# Designing a minibinder for a LysR substrate-binding domain

The target is a LysR substrate-binding domain-containing protein from Bacillales.

Target sequence: MQSIYKQDSHIGIVRGDHHWPYEKEIISEENICIISNSEIDIKDLPTMRRICYNTDPALNMVIDNWWKDNYSTPPLVTMNVDNMEIAKRMATNDLGYSIVPSIILEEHDKLFKMNLTNHNGENIKWTTWILYRKEFLTLSMVKEFVDFITDYFDENKCNLST

Starting binder: DDDDDDDDNGVYFIELKPKSNGNVSKATIRKYAFKILLYILNGVPLDVDDDDDDGGSKRIIDPDGLIIRLRRR

The two are predicted to dock like this:
Amino acid sequence: MQSIYKQDSHIGIVRGDHHWPYEKEIISEENICIISNSEIDIKDLPTMRRICYNTDPALNMVIDNWWKDNYSTPPLVTMNVDNMEIAKRMATNDLGYSIVPSIILEEHDKLFKMNLTNHNGENIKWTTWILYRKEFLTLSMVKEFVDFITDYFDENKCNLST
Amino acid sequence: DDDDDDDDNGVYFIELKPKSNGNVSKATIRKYAFKILLYILNGVPLDVDDDDDDGGSKRIIDPDGLIIRLRRR
Repeated sequence: MQSIYKQDSHIGIVRGDHHWPYEKEIISEENICIISNSEIDIKDLPTMRRICYNTDPALNMVIDNWWKDNYSTPPLVTMNVDNMEIAKRMATNDLGYSIVPSIILEEHDKLFKMNLTNHNGENIKWTTWILYRKEFLTLSMVKEFVDFITDYFDENKCNLST
Repeated sequence: DDDDDDDDNGVYFIELKPKSNGNVSKATIRKYAFKILLYILNGVPLDVDDDDDDGGSKRIIDPDGLIIRLRRR
């Protein structure tokens, strides 16, 4: 792990907080949302069809911990798809609900959505980081890459409405 | 030591190399930074070689003047 970071790579993009001894910045801090084709009552969630997807174990742990804090029965998992964009498509087509980070949701999506909250009513957050070494910013293409990604999220977060 | 079979944690590393004779514009770098970001966050496909060569996913993106190696752990 550490030798890979030092030798062959300029930039890392990771989900969840990872150990990194050089520069790291949060590029996205998102809500985690239940999504479905139609409005749901949160009390009914354990009996509703759940669409799962392959993703980072850290995200799975956050969602599983939320589930265990809120329900005593396991979710009714009826589908497991390759990624969260496919899960979003399945929910849009009324095949069940899914639980996804808000970054994949767009203003024009015709989906019911509900943020996951902790016991204090605070939204549960999911974080994406960019990892790099400042020594590599002397390479203009690396600097441009890092600057684009960090600027893109700052501007788009500020421009989100509704 | 045994790797866990589900130890695919979605950690992506990126190496940027200029081609031997290429000029790379800021616009090209920004275009592919955006495409890679969409791929990593949303699963939007990349138009790349997807051959694996040592037990991990590697992808090579070859835009004008630039070689991008994208590695997944």

All structures and effects on binding described here, however plausible, are predicted rather than measured.

## The binder's helix and outer loops

What does N42->F do at the end of the binder's helix? It is expected to leave binding about the same. Asparagine hydrogen-bonds to target E85 and touches I104, while phenylalanine gives up that bond and lies against I103 and I104. Nonpolar contact may make up for the lost polar one. The starting design remains the parent sequence.

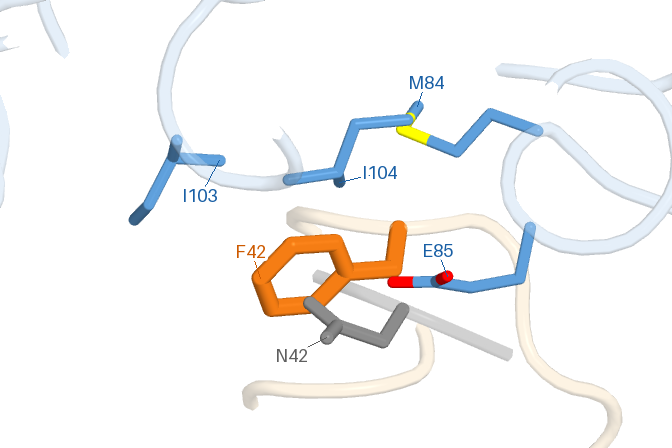
N42->F near target M84, E85, I103 and I104, with the old side chain gray, the new one orange and target residues blue. Throughout, dashed lines are the polar contacts of just the one model drawn; a bond that most other predictions lack is treated as absent in the text.

How about K26->T, near the helix's other end? No real change is expected. Threonine still reaches target E144, as lysine does. Binder R30 loses its salt bridge to E144, while binder R72 gains one to target D56, so the two may offset each other.

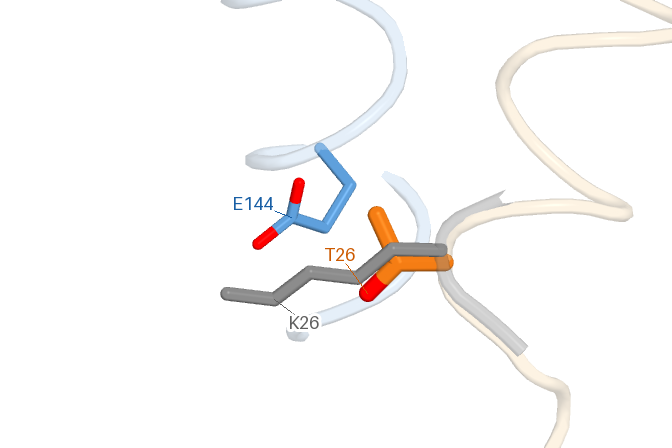
K26->T beside target E144.

Does D6->P matter in the binder's acidic opening loop? The prediction hardly moves. Neither residue holds a steady contact with the target, which may be why losing a charge and stiffening the backbone here count for little.

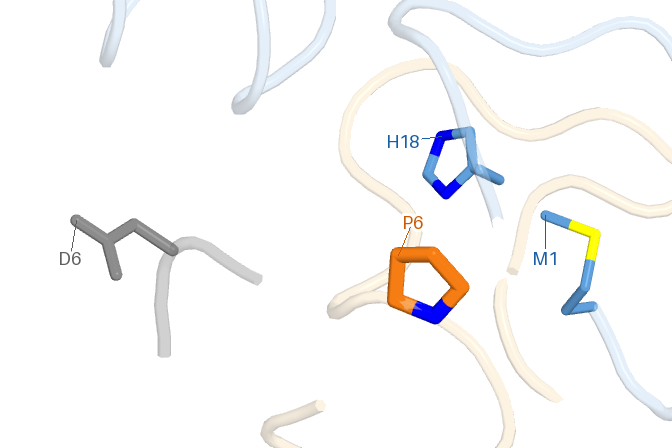
D6->P near target M1 and H18, with the old binder overlaid on the new pose.

Back on the helix, what comes of R30->L? This mutation is expected to hurt. Arginine lies along target F148 and forms a salt bridge with E144, whereas leucine keeps only F148. Binder K26 takes over the charge pairing, and the K26->T candidate loses R30's bridge harmlessly, so that bridge alone is an incomplete explanation. Arginine's long, polar side chain may simply suit this edge better.

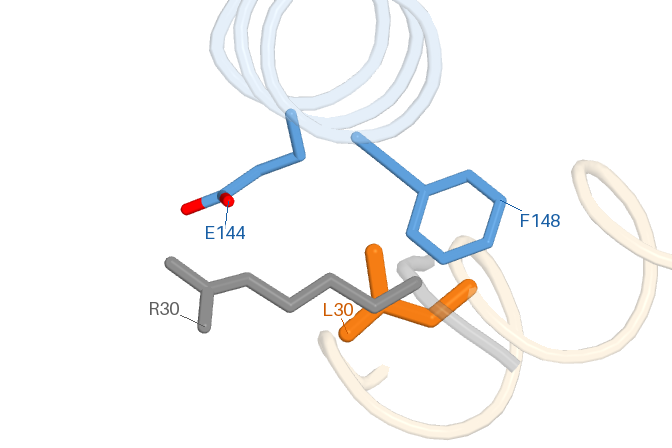
R30->L with target E144 and F148.

Can the helix tell isomers apart, as in L37->I? Predicted binding stays level. Leucine meets target Y152 and F153; isoleucine keeps F153 and exchanges Y152 for I13 and I149. This hydrophobic patch seems to accept either shape.

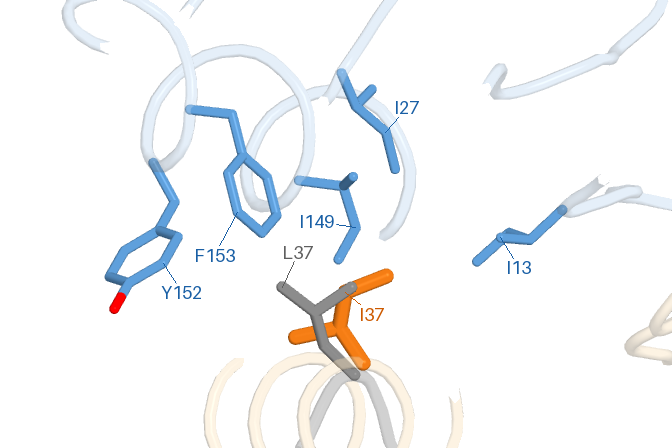
L37->I among target I13, I27, I149, Y152 and F153.

What if N9->R and R73->L are made together, in loops at opposite ends of the binder? The pair is expected to make little difference. Asparagine only grazes target H18, D56 and P57, and arginine settles against A58 instead. Position 73 has no lasting contact either way. The parent sequence is still the starting design.

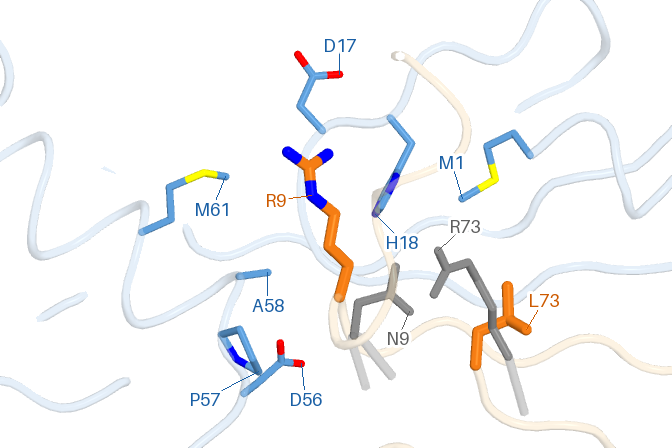
The N9->R and R73->L candidate, with target residues including H18, D56, P57 and A58.

What about A33->L, in the middle of the helix? It is expected to hurt badly. Alanine's methyl group sits against target F145 and F148, and with leucine the binder can no longer be placed reliably. Probably the helix lies so close to these rings that a larger side chain has no room.

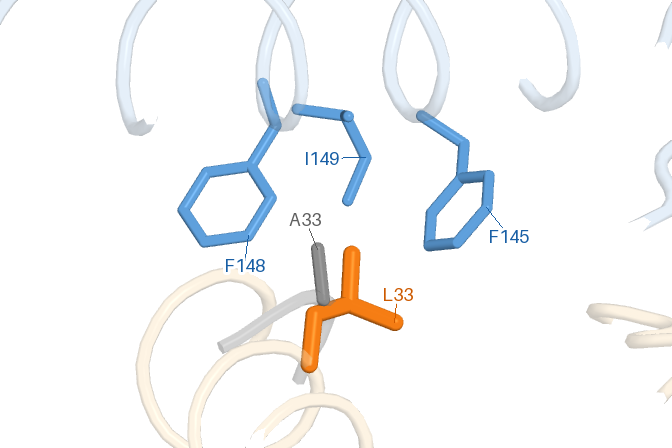
A33->L facing target F145, F148 and I149.

## The binder's strands

How does L66->K fare in the binder's third strand? A large loss of binding is expected. Leucine rests against target M141, while lysine finds no steady partner, and binder P18 shifts from M141 to L139. A charge here likely disturbs the nonpolar cluster around the methionine.

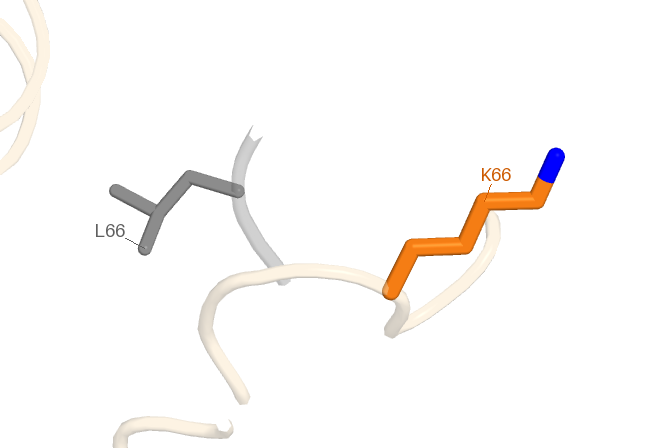
L66->K, with the old binder overlaid on the new pose and no target residue near enough to draw.

And Y12->Q, in the first strand? This candidate is expected to bind less well. Both residues make the same backbone hydrogen bond with target I13, although binder L41 loses its bond to target R15. The contacts explain little, but tyrosine's stronger preference for strands may help hold this segment in shape.

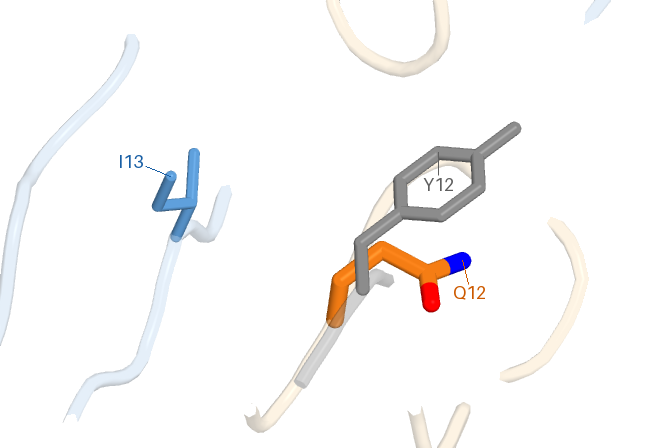
Y12->Q beside target I13.

Is anything changed by R71->A, late in the third strand? The expected effect is negligible. Neither side chain engages the target steadily, so the charge appears dispensable. Binder N9 gains contact with target P57, to no evident benefit.

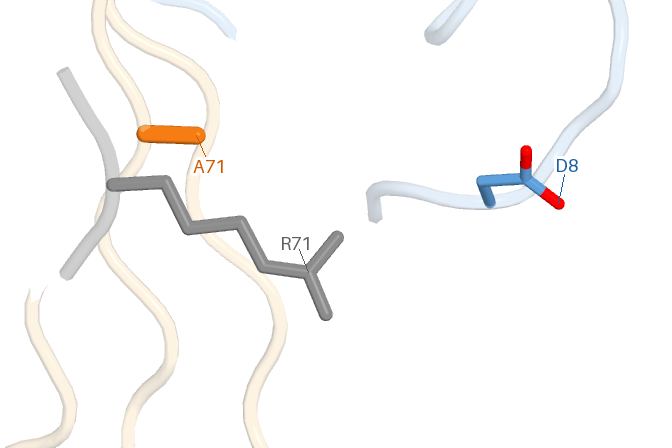
R71->A near target D8.

What happens when Y12->F is paired with L66->D? Together they are expected to hurt. Phenylalanine preserves the backbone bond to target I13, but aspartate loses leucine's contact with M141. That echoes the lysine result and makes position 66 a suspect, though the missing tyrosine hydroxyl could also contribute.

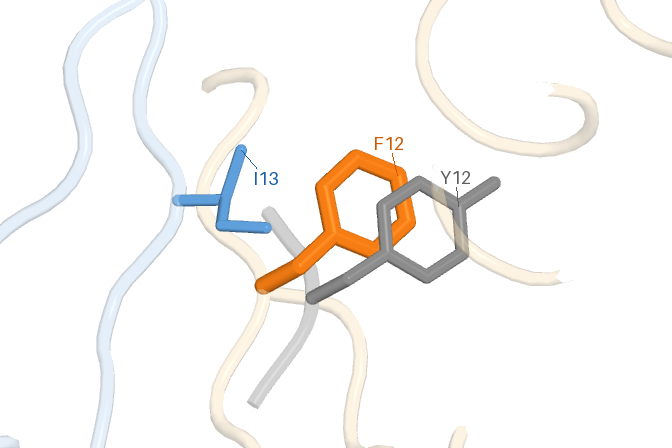
Y12->F, from the candidate that also carries L66->D, beside target I13.

Further along the first strand, what does L16->S bring? Binding is expected to suffer severely. Leucine nestles among target M141, V142 and F145 while its backbone bonds to H10. With serine, no dependable bound arrangement emerges. A small polar group presumably cannot replace this hydrophobic anchor.

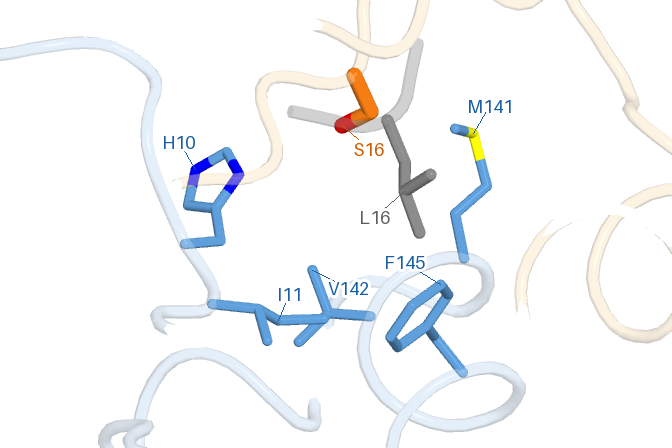
L16->S with target H10, I11, M141, V142 and F145.

How do F13->Y in the strand and I36->A in the helix work out together? The combination is expected to hurt. The ring at 13 keeps target S9 but trades G12 for S3 and I4. Alanine falls short of target F145, which isoleucine touches, and binder R30 lets go of E144. A gap beside F145 is a plausible cause, but the two mutations cannot be separated. The parent sequence stays unchanged.

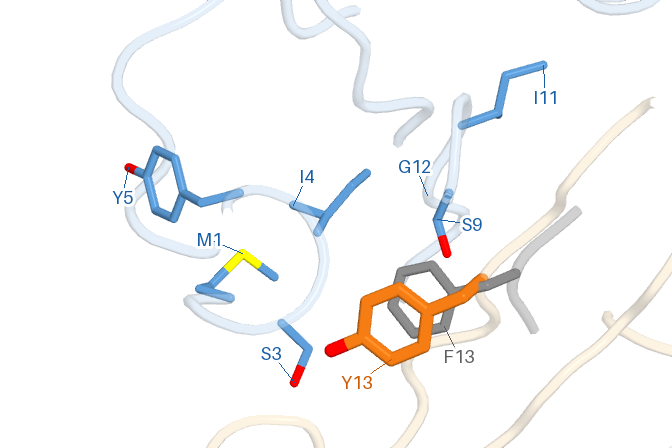
F13->Y, from the candidate that also carries I36->A, with target residues including S3, I4, S9 and G12.

## Along the first strand and the loop before it

What follows from V11->N, just before the strand? This mutation is expected to help. Asparagine retains valine's contact with target V14 and adds a hydrogen bond to the backbone of R15, which valine's side chain cannot make. Binder F13 also moves from target S9 toward V14, while binder L41 loses its bond to R15. The new bond may secure the end of the strand pairing. This candidate becomes the parent sequence.

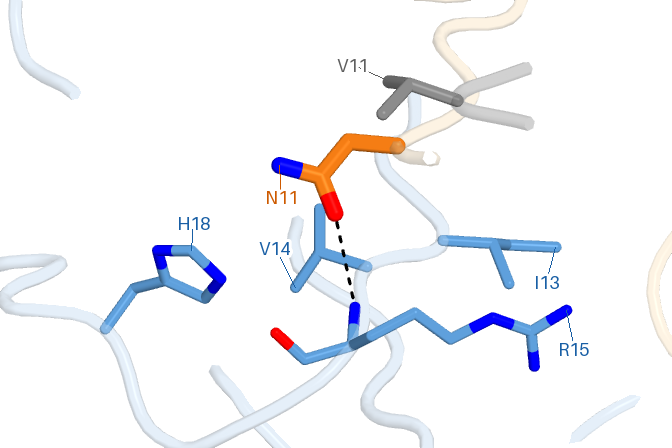
V11->N with target I13, V14, R15 and H18.

On that background, what do F13->W and N42->K do? They are expected to help, and both are carried forward. Phenylalanine covers target G12 and V14, whereas tryptophan also spreads over K6, S9, I11, W20 and L131. Glycine has no side chain, which probably leaves room for the broad ring. Lysine at 42 adds target I103 to the existing I104 contact. The larger change is at 13, but neither mutation is tested alone, so the credit belongs to the pair.

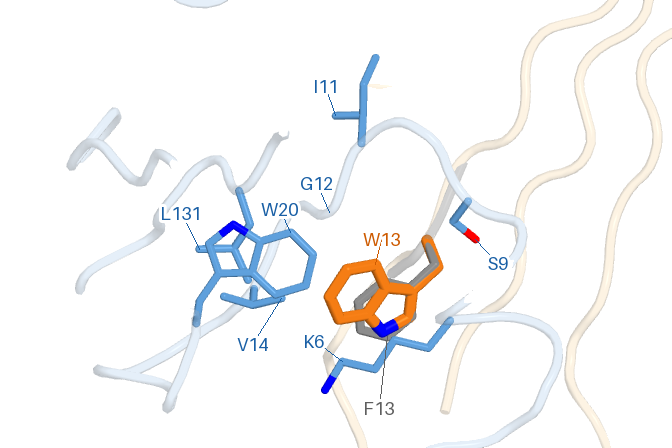
F13->W, from the candidate that also carries N42->K, among target K6, S9, I11, G12, V14, W20 and L131.

What about P18->K, at the far end of the strand? It is expected to help, and it joins the parent sequence. Both residues touch target M141, so the contacts offer no explanation. Removing proline restores a backbone NH and relaxes a geometric constraint, which may suit the strand.

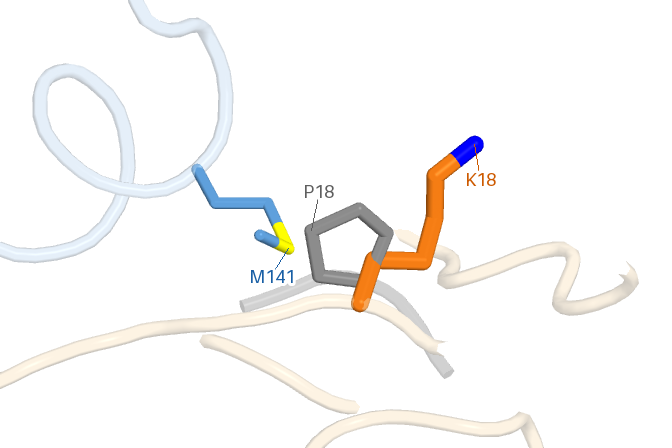
P18->K beside target M141.

Two positions earlier, how does L16->K turn out? It is expected to hurt greatly, and the parent sequence is kept. Lysine still reaches target M141 but loses V142, F145 and the backbone bond to H10. Binder K18 and V24 also come away from M141. As with serine, a polar side chain seems poorly matched to this nonpolar pocket.

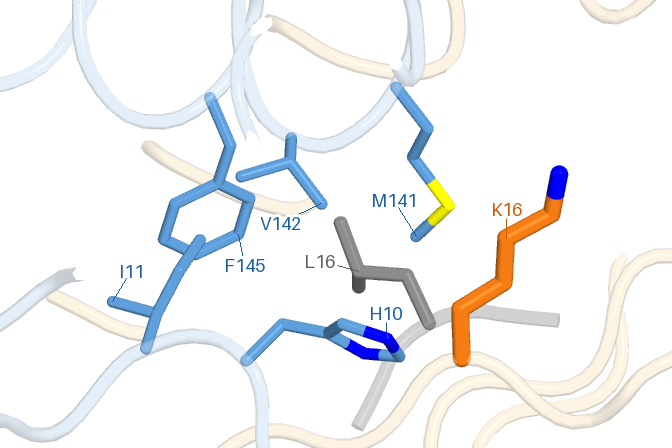
L16->K with target H10, I11, M141, V142 and F145.

## The whole interface

The best design carries V11->N, F13->W, P18->K and N42->K. It is expected to bind far better than the starting design, and its interface is modelled with confidence.

Final binder: DDDDDDDDNGNYWIELKKKSNGNVSKATIRKYAFKILLYILKGVPLDVDDDDDDGGSKRIIDPDGLIIRLRRR

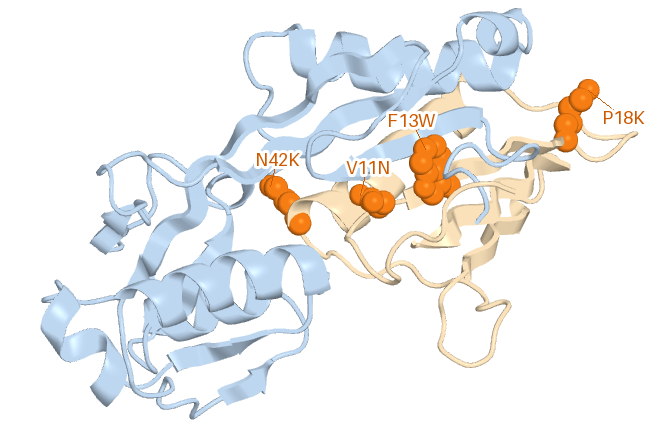
The final complex, with the target pale blue, the binder pale orange and side chains that differ from the start as orange spheres.

What does this target want from a binder? The predictions favor a strand that pairs, through the backbones of binder Y12 and I14, with the target's H10 to I13 stretch. They favor asparagine at 11 to bond with target R15, tyrosine at 12, and a broad tryptophan at 13 over target G12, the last supported only alongside lysine at 42. Binder L16 and L66 are best kept hydrophobic beside target M141, while lysine is preferred to proline at 18.

On the binder's helix, the predictions favor a small alanine at 33 against target F145 and F148, arginine at 30 near E144, and nonpolar side chains at 29, 34, 36, 37 and 41 to cover the target's hydrophobic face. Binder positions 6, 9, 26, 71 and 73 tolerate the changes tried. What they disfavor most is bulk at 33, a polar residue at 16, and charge at 66.